# Swap by swap: a nanobody against a lipocalin-like protein

The target is a lipocalin-like domain-containing protein from Filimonas.

Target sequence: MSVKKRLFTWMGIAAMGSFAFYACSKEEETTNGLEVYSQSVLGRWNVVYQGQFNNTDTTRDTIVGTDADFMDFGKNDTVMSNTILFGEDTSPFTILNVQRFLIGADTVHNASLVSGMLNLYIRQPLTDSTYTQWWVDLKKAD

Starting nanobody, numbered sequentially rather than by an antibody scheme: QVQLVESGGGLVQAEGSLRLSCLVSGDGFSVALLGWYRQAPGKQREFVARIYRETNIEYADSVRGRFTISKDNSKKTLYLQMGSLQPEDTAVYYCRLLLRRQYWGQGTQVTVSS

The two are predicted to dock like this:
Amino acid sequence: MSVKKRLFTWMGIAAMGSFAFYACSKEEETTNGLEVYSQSVLGRWNVVYQGQFNNTDTTRDTIVGTDADFMDFGKNDTVMSNTILFGEDTSPFTILNVQRFLIGADTVHNASLVSGMLNLYIRQPLTDSTYTQWWVDLKKAD
Amino acid sequence: QVQLVESGGGLVQAEGSLRLSCLVSGDGFSVALLGWYRQAPGKQREFVARIYRETNIEYADSVRGRFTISKDNSKKTLYLQMGSLQPEDTAVYYCRLLLRRQYWGQGTQVTVSS
Repeated sequence: MSVKKRLFTWMGIAAMGSFAFYACSKEEETTNGLEVYSQSVLGRWNVVYQGQFNNTDTTRDTIVGTDADFMDFGKNDTVMSNTILFGEDTSPFTILNVQRFLIGADTVHNASLVSGMLNLYIRQPLTDSTYTQWWVDLKKAD
Repeated sequence: QVQLVESGGGLVQAEGSLRLSCLVSGDGFSVALLGWYRQAPGKQREFVARIYRETNIEYADSVRGRFTISKDNSKKTLYLQMGSLQPEDTAVYYCRLLLRRQYWGQGTQVTVSS
């Protein structure tokens, strides 16, 4: 069951190029829950799919990841990336809560983190009701 | 700060060939999603071909087998080799780069006469 009205916004707007589901809900923000979540994010993630779409255009770019595409969240609070979302980049990161990261100057949203799969996106508003969304589906390495 | 400049368009007879080029300035060429799109008068812009890295290549069904997309990372140039051209291929062809942002060239006209 969708937890709140997030199902409508998430599912009805086709917010991503890959399917993401709430198994139950995003975990509530507690000190212990956030710490567990943060530890789960650390490490190397391989790109399975990445892409971009506009919510008013049914055409979307979806790209199968290559062996060269990754994100690696280090214990030194630095993420190394090779994705269309960031290019070849090394930036500081901060996990603000289970729904939002800062990577460099960008606010990055977590759509899901379930069973070694992590979906991240950046939404850039164009108008009050339209936006462009950049996304990446990641699978934990090893 | 990324700029894309297309070239190689022109007038060609049916069954002829053209090679389009797109010179990219700025960083990120090798890791970007690169593509060609086209827009005929009175129609919506449509996908033609795209390439990611050197191996992930996709074509629109209408051009598969006739067009070949490729790139040269050292020259930061994207190419579209167009063969067996038909009047229906007449359009302005646009180069697109997708990396953090979407960037478009100003387009190059391709006209295929019968």

Every structure and binding outcome here comes from computation, not from measurement.

## L98G

The first candidate removes the side chain of L98, in the binder's CDR3, which rests against target residues Q52, D61 and W134. Predicted affinity goes down, so the starting design remains the reference, the best so far.

The glycine variant cannot be placed reliably on the target. It probably misses leucine's nonpolar bulk, and may also make the loop floppier.

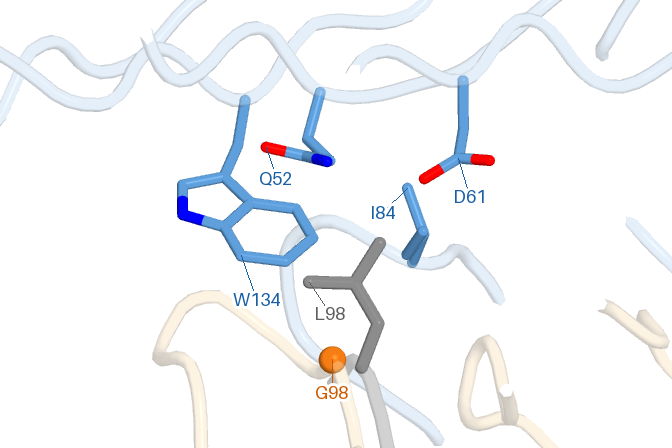
L98G beside target Q52, D61, I84 and W134, with the old residue in gray, the new in orange and the target in blue. These views use one predicted model apiece and draw its polar contacts as dashes; a bond that most other predictions lack is treated as absent in the text.

## R53K

R53K changes a CDR2 arginine that touches the target's T66, forms a salt bridge with D69 and hydrogen-bonds to N82. The modelled hold on the target is looser, and the swap is dropped.

Lysine keeps the salt bridge and hydrogen bond but leaves T66, while binder L98 slips off target D61. Charge alone seems insufficient, and arginine's broad, flat tip may fit better.

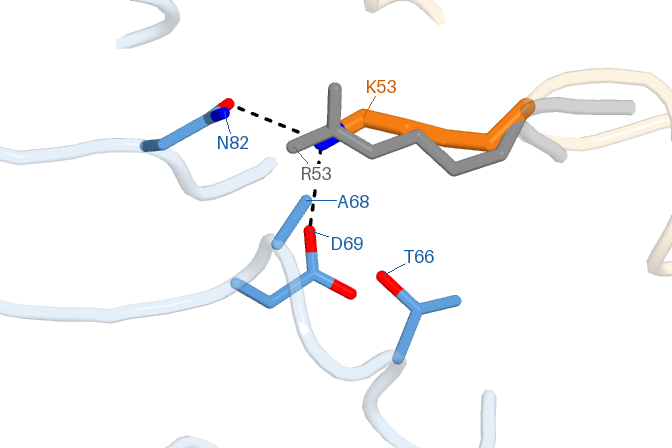
R53K with target T66, A68, D69 and N82.

## R50E

R50E reverses a CDR2 charge. The arginine pairs with target D61 and hydrogen-bonds to the backbone of T62. Relative to the reference, the predicted association is about the same, and R50 stays.

The glutamate sits close to the similarly charged D61, and binder R96 loses its hydrogen bond to target Q52. Both look unfavorable, so the contacts do not explain this tolerance.

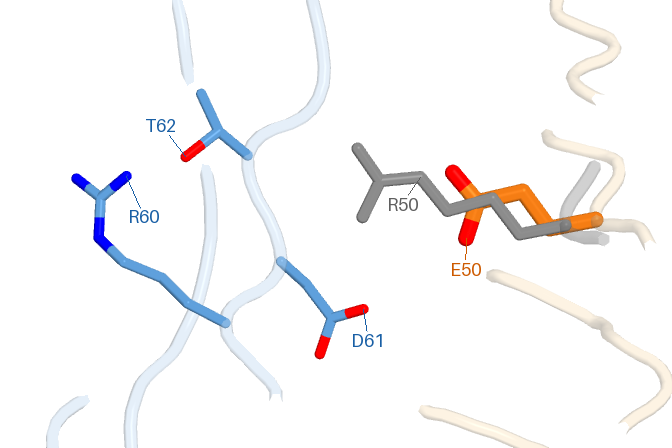
R50E with target R60, D61 and T62.

## Y52F/R100K/Q102W

In CDR2, Y52 hydrogen-bonds to target Q50 and D69 and lies against I63, T66, D69 and I84. In CDR3, R100 bonds backbone to backbone with target I84, touches L85 and F86, and forms a salt bridge with D106. Binder Q102 only grazes target Q52 and W134. What follows from Y52F/R100K/Q102W is a large predicted impairment, and the reference stands.

No dependable pose emerges. Losing the tyrosine's hydroxyl could matter, but this candidate cannot separate the three swaps.

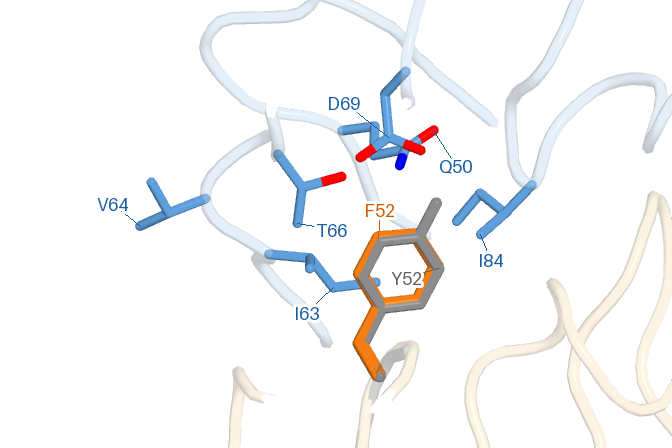
Y52F, overlaid on the earlier design's pose, with target Q50, I63, V64, T66, D69 and I84.

## Y52H

Y52H puts a smaller ring in place of the tyrosine that reaches the target's polar Q50 and D69 and nonpolar I63 and I84. The prediction is an improvement, and this candidate becomes the reference.

Histidine keeps only the I63 contact. Binder R53 now touches target A68 and bonds to its backbone instead of to N82, while binder R96 loses its bond to target Q52. The contacts offer no simple explanation, though a compact polar ring may suit this mixed surface and let its neighbors settle.

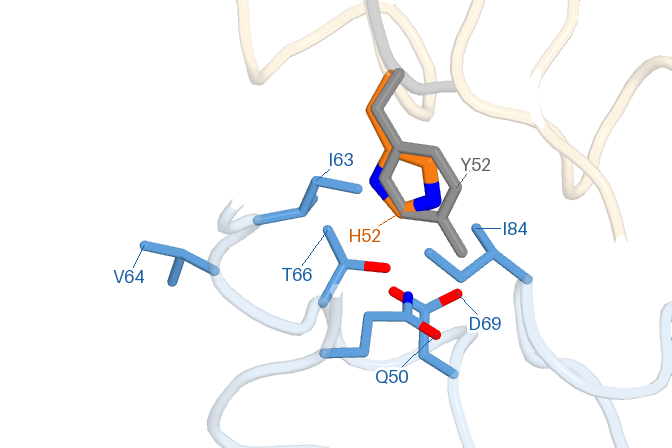
Y52H with target Q50, I63, V64, T66, D69 and I84.

## L33Q/L98M/R100K

L33, in CDR1, lies against target D61 and I63, and binder L98 against target Q52, D61, I84 and W134. Binder R100 meets target L85, pairs with D106 and uses its backbone to bond with I84 and W134. Given L33Q/L98M/R100K, predicted binding drops sharply, and none of the swaps is kept.

The candidate's position on the target is uncertain. A polar glutamine beside I63 is one plausible cost, but no swap can be singled out.

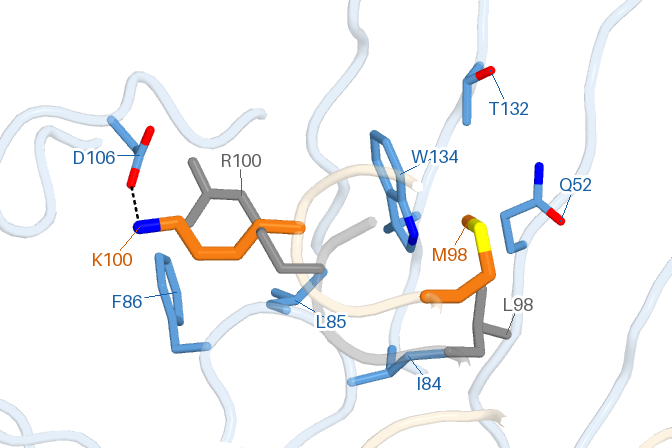
R100K and L98M with target Q52, I84, L85, F86, D106, T132 and W134.

## V31K

V31K replaces a CDR1 valine nestled against target N82, T83, G87 and E88. Computed affinity falls steeply, so valine stays.

Lysine might look like a natural partner for E88, yet no convincing bound arrangement appears. The spot may be too snug for a long, charged side chain that needs water around it.

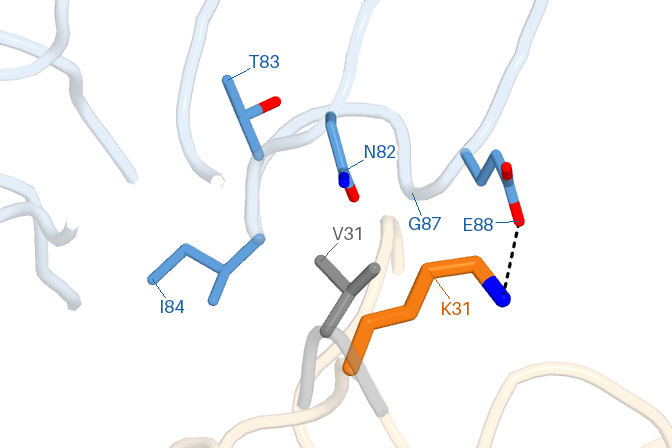
V31K with target N82, T83, I84, G87 and E88.

## R100W

R100W brings a large aromatic ring to CDR3, where arginine touches target L85, pairs with D106 and bonds through its backbone to I84 and W134. The predicted hold is far looser, and the reference is unchanged.

Tryptophan preserves the backbone bonds and leans on target L85, D106 and I122. However, the salt bridge disappears, and binder L99 loses touch with target G87. The added packing apparently cannot replace a flexible, positive side chain near an acidic surface.

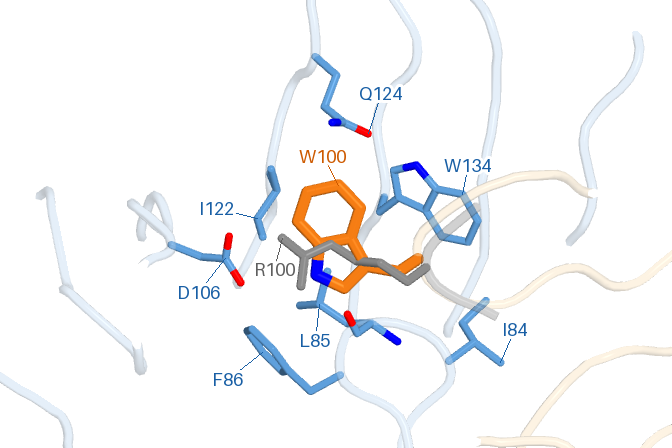
R100W with target I84, L85, F86, D106, I122, Q124 and W134.

## H52F

H52F changes the CDR2 histidine that sits against target I63. Relative to the reference, it greatly weakens the modelled association, so histidine remains.

There is no trustworthy pose to inspect, but the series is informative. Histidine and tyrosine both carry polar groups, and phenylalanine does not. A purely nonpolar ring may shield target Q50 and D69 from water while offering nothing in return.

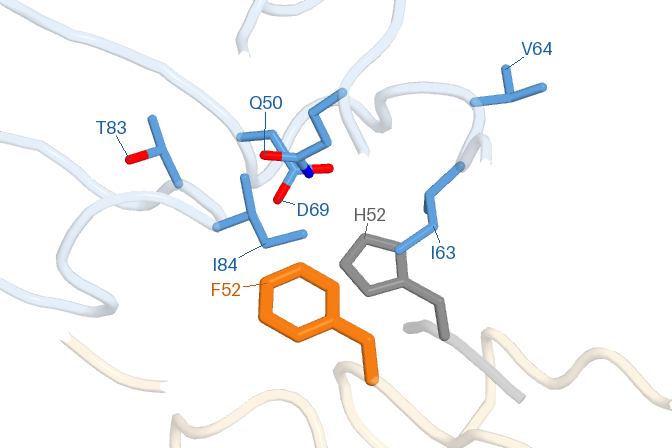
H52F with target Q50, I63, V64, D69, T83 and I84.

## V31K/N56R/L99N

This candidate changes every CDR. Binder V31 contacts target N82, T83, G87 and E88, binder N56 hydrogen-bonds to the backbone of target V64, and binder L99 covers target I84 and G87. The expected result for binding is severe impairment, and the set is discarded.

The new contacts cannot be read with confidence. V31K was very costly alone and could account for the loss, leaving the effects of N56R and L99N unknown.

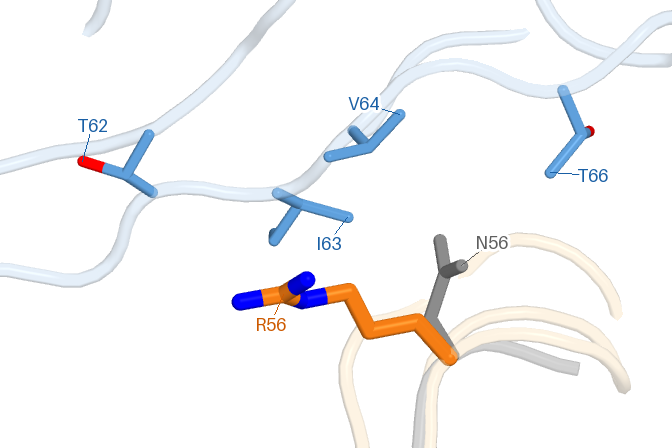
N56R, overlaid on the earlier design's pose, with target T62, I63, V64 and T66.

## R53L

R53L puts a nonpolar side chain where the binder's arginine touches target T66 and A68, bonds to the A68 backbone and pairs with D69. The prediction is a major impairment, so R53 stays.

No clear binding pose is found. Leucine can supply neither the salt bridge nor the side-chain hydrogen bond. Together with R53K, this suggests that both arginine's charge and its shape matter.

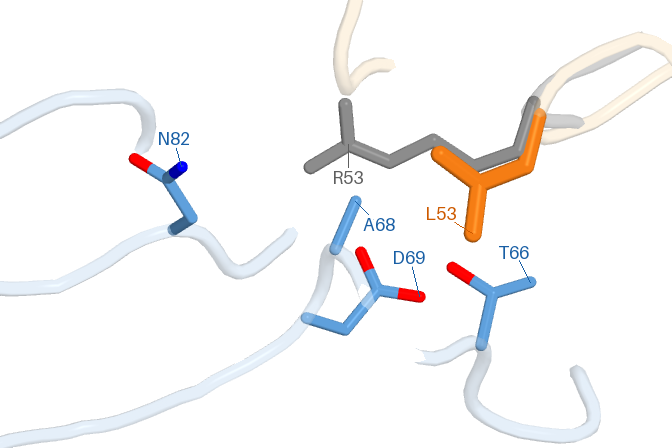
R53L, overlaid on the earlier design's pose, with target T66, A68, D69 and N82.

## L99Y

L99Y exchanges the CDR3 leucine lying on target I84 and G87 for tyrosine. With this swap, predicted binding rises, and the reference now carries Y52H/L99Y.

Tyrosine rests on G87 and hydrogen-bonds to the backbone of target E88. Glycine leaves the main chain exposed, which probably suits a flat ring with a polar tip.

The neighbors shift too. Binder H52 gains contact with target I84, while binder R100 reaches target G87 and gives up its D106 salt bridge. Binder V31 and R53 stop packing against target G87 and A68, respectively.

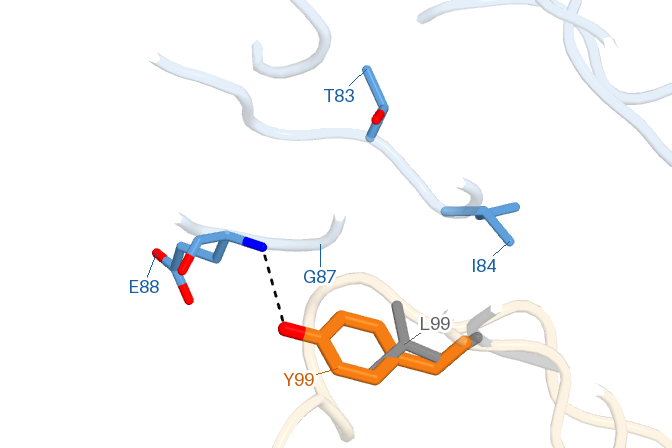
L99Y with target T83, I84, G87 and E88.

## V31I

V31I adds a carbon to the CDR1 valine, which now touches target N82, T83 and E88. Predicted affinity is essentially flat, and the reference keeps valine.

Isoleucine retains N82 and T83 but loses E88. Unlike lysine, it is branched and nonpolar, which may be why the site accepts it.

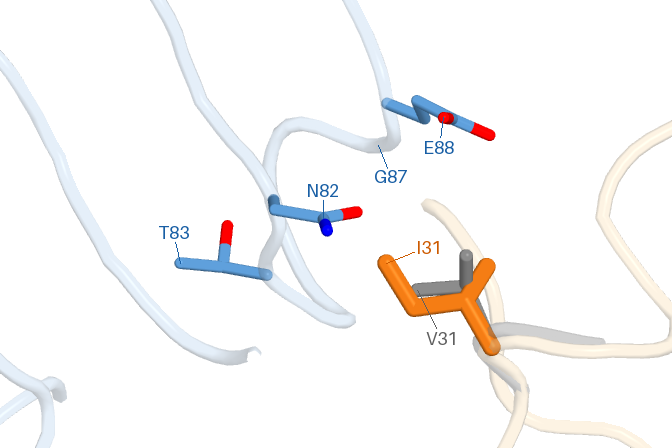
V31I, with the old binder overlaid on the new pose, beside target N82, T83, G87 and E88.

## V31A/Y99F/R101E

Binder V31 meets target N82, T83 and E88, binder Y99 covers target G87 and bonds to the E88 backbone, and binder R101 only brushes target W134. With V31A/Y99F/R101E, the computed hold is looser, so the reference stands.

Alanine hardly reaches the target. Phenylalanine lies against target I84, F86 and G87 without the hydrogen bond, and glutamate skims target Q124 and W134. Binder R100 trades target G87 and a D89 salt bridge for D106 and W134, and binder H52 leaves target I84. Less bulk at 31 and the missing hydroxyl at 99 are plausible causes, though neither is isolated.

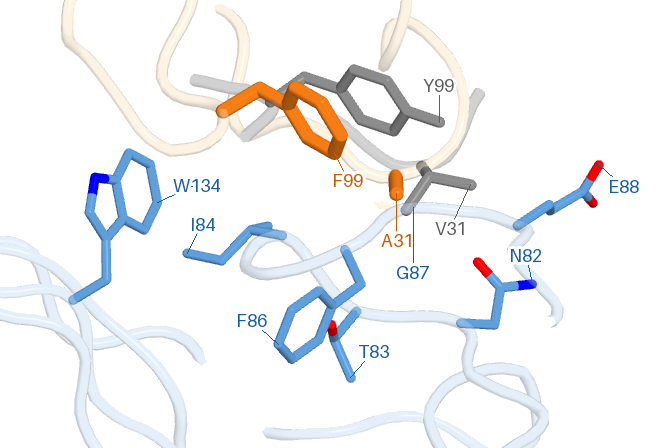
Y99F and V31A with target N82, T83, I84, F86, G87, E88 and W134.

## L33S

L33S places a small polar residue where the CDR1 leucine spans target D61 and I63. Compared with the reference, the predicted association weakens, and leucine is retained.

Serine still touches I63 but no longer reaches D61. Covering this target strand probably takes a larger nonpolar side chain.

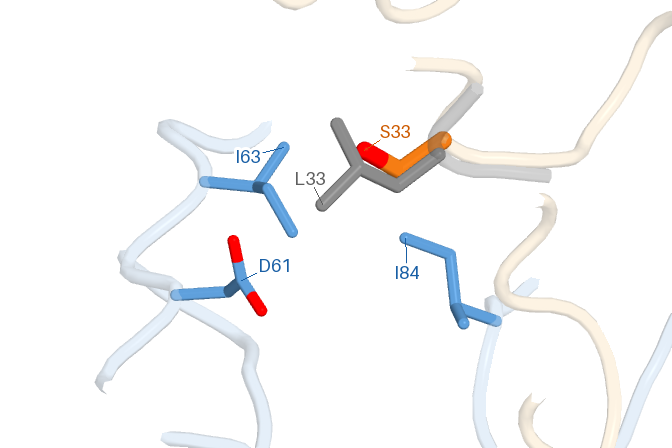
L33S with target D61, I63 and I84.

## S30R/V31I/R100K

Binder S30 just grazes target E88, and binder V31 contacts target N82, T83 and E88. Binder R100 bonds to the backbones of target I84 and F86, lies along F86 and G87, and pairs with D89. What follows from S30R/V31I/R100K is a predicted enhancement, making this the reference.

R30 finds no lasting target contact, and I31 sits against target G87 and E88. K100 preserves the arginine's interactions apart from the hydrogen bond to F86. The contacts do not explain the gain. V31I alone was neutral and the other swaps were never tried singly, so the credit belongs to the combination.

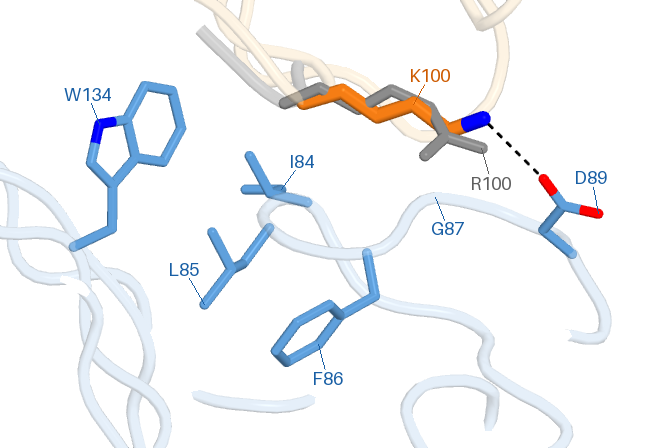
R100K with target I84, L85, F86, G87, D89 and W134.

## S30R/V31I/Y52H/L99Y/R100K together

The best design overall carries these five swaps. It is predicted to bind far better than the start, with a confidently modelled interface.

Final sequence: QVQLVESGGGLVQAEGSLRLSCLVSGDGFRIALLGWYRQAPGKQREFVARIHRETNIEYADSVRGRFTISKDNSKKTLYLQMGSLQPEDTAVYYCRLLYKRQYWGQGTQVTVSS

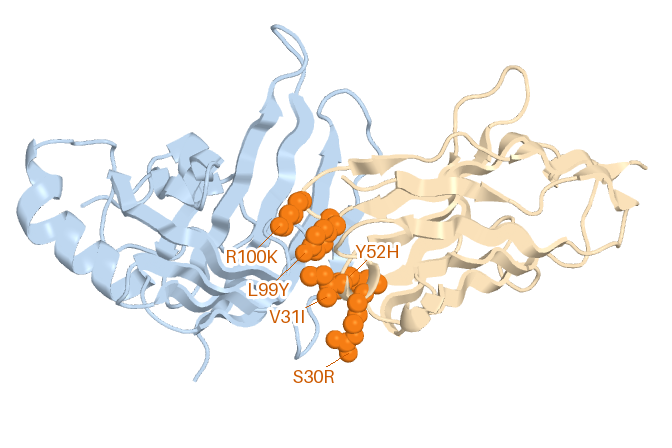
The final complex, with the target in pale blue, the binder in pale orange and side chains that differ from the start as orange spheres.

## What this target wants

The predictions favor a CDR3 that follows the target from I84 to D89. Tyrosine at binder position 99 covers target G87 and bonds to the E88 backbone. A flexible positive residue at 100 pairs with a nearby acid while its backbone bonds to target I84.

Nonpolar support comes from the binder's L33, over target D61 and I63, its L98, against target W134, and a valine or isoleucine at 31. In CDR2, the predictions prefer histidine at 52, and arginine at 53 to pair with target D69. Binder N56 bonds to the target's V64 backbone and binder R96 to target Q52 and D61, though neither was changed alone. Binder R50 also pairs with D61 but tolerates charge reversal.

The binder changes to avoid, according to these predictions, are shrinking L33 or L98, putting lysine at 31 or phenylalanine at 52, replacing R53 with lysine or leucine, and trading the charge at 100 for tryptophan.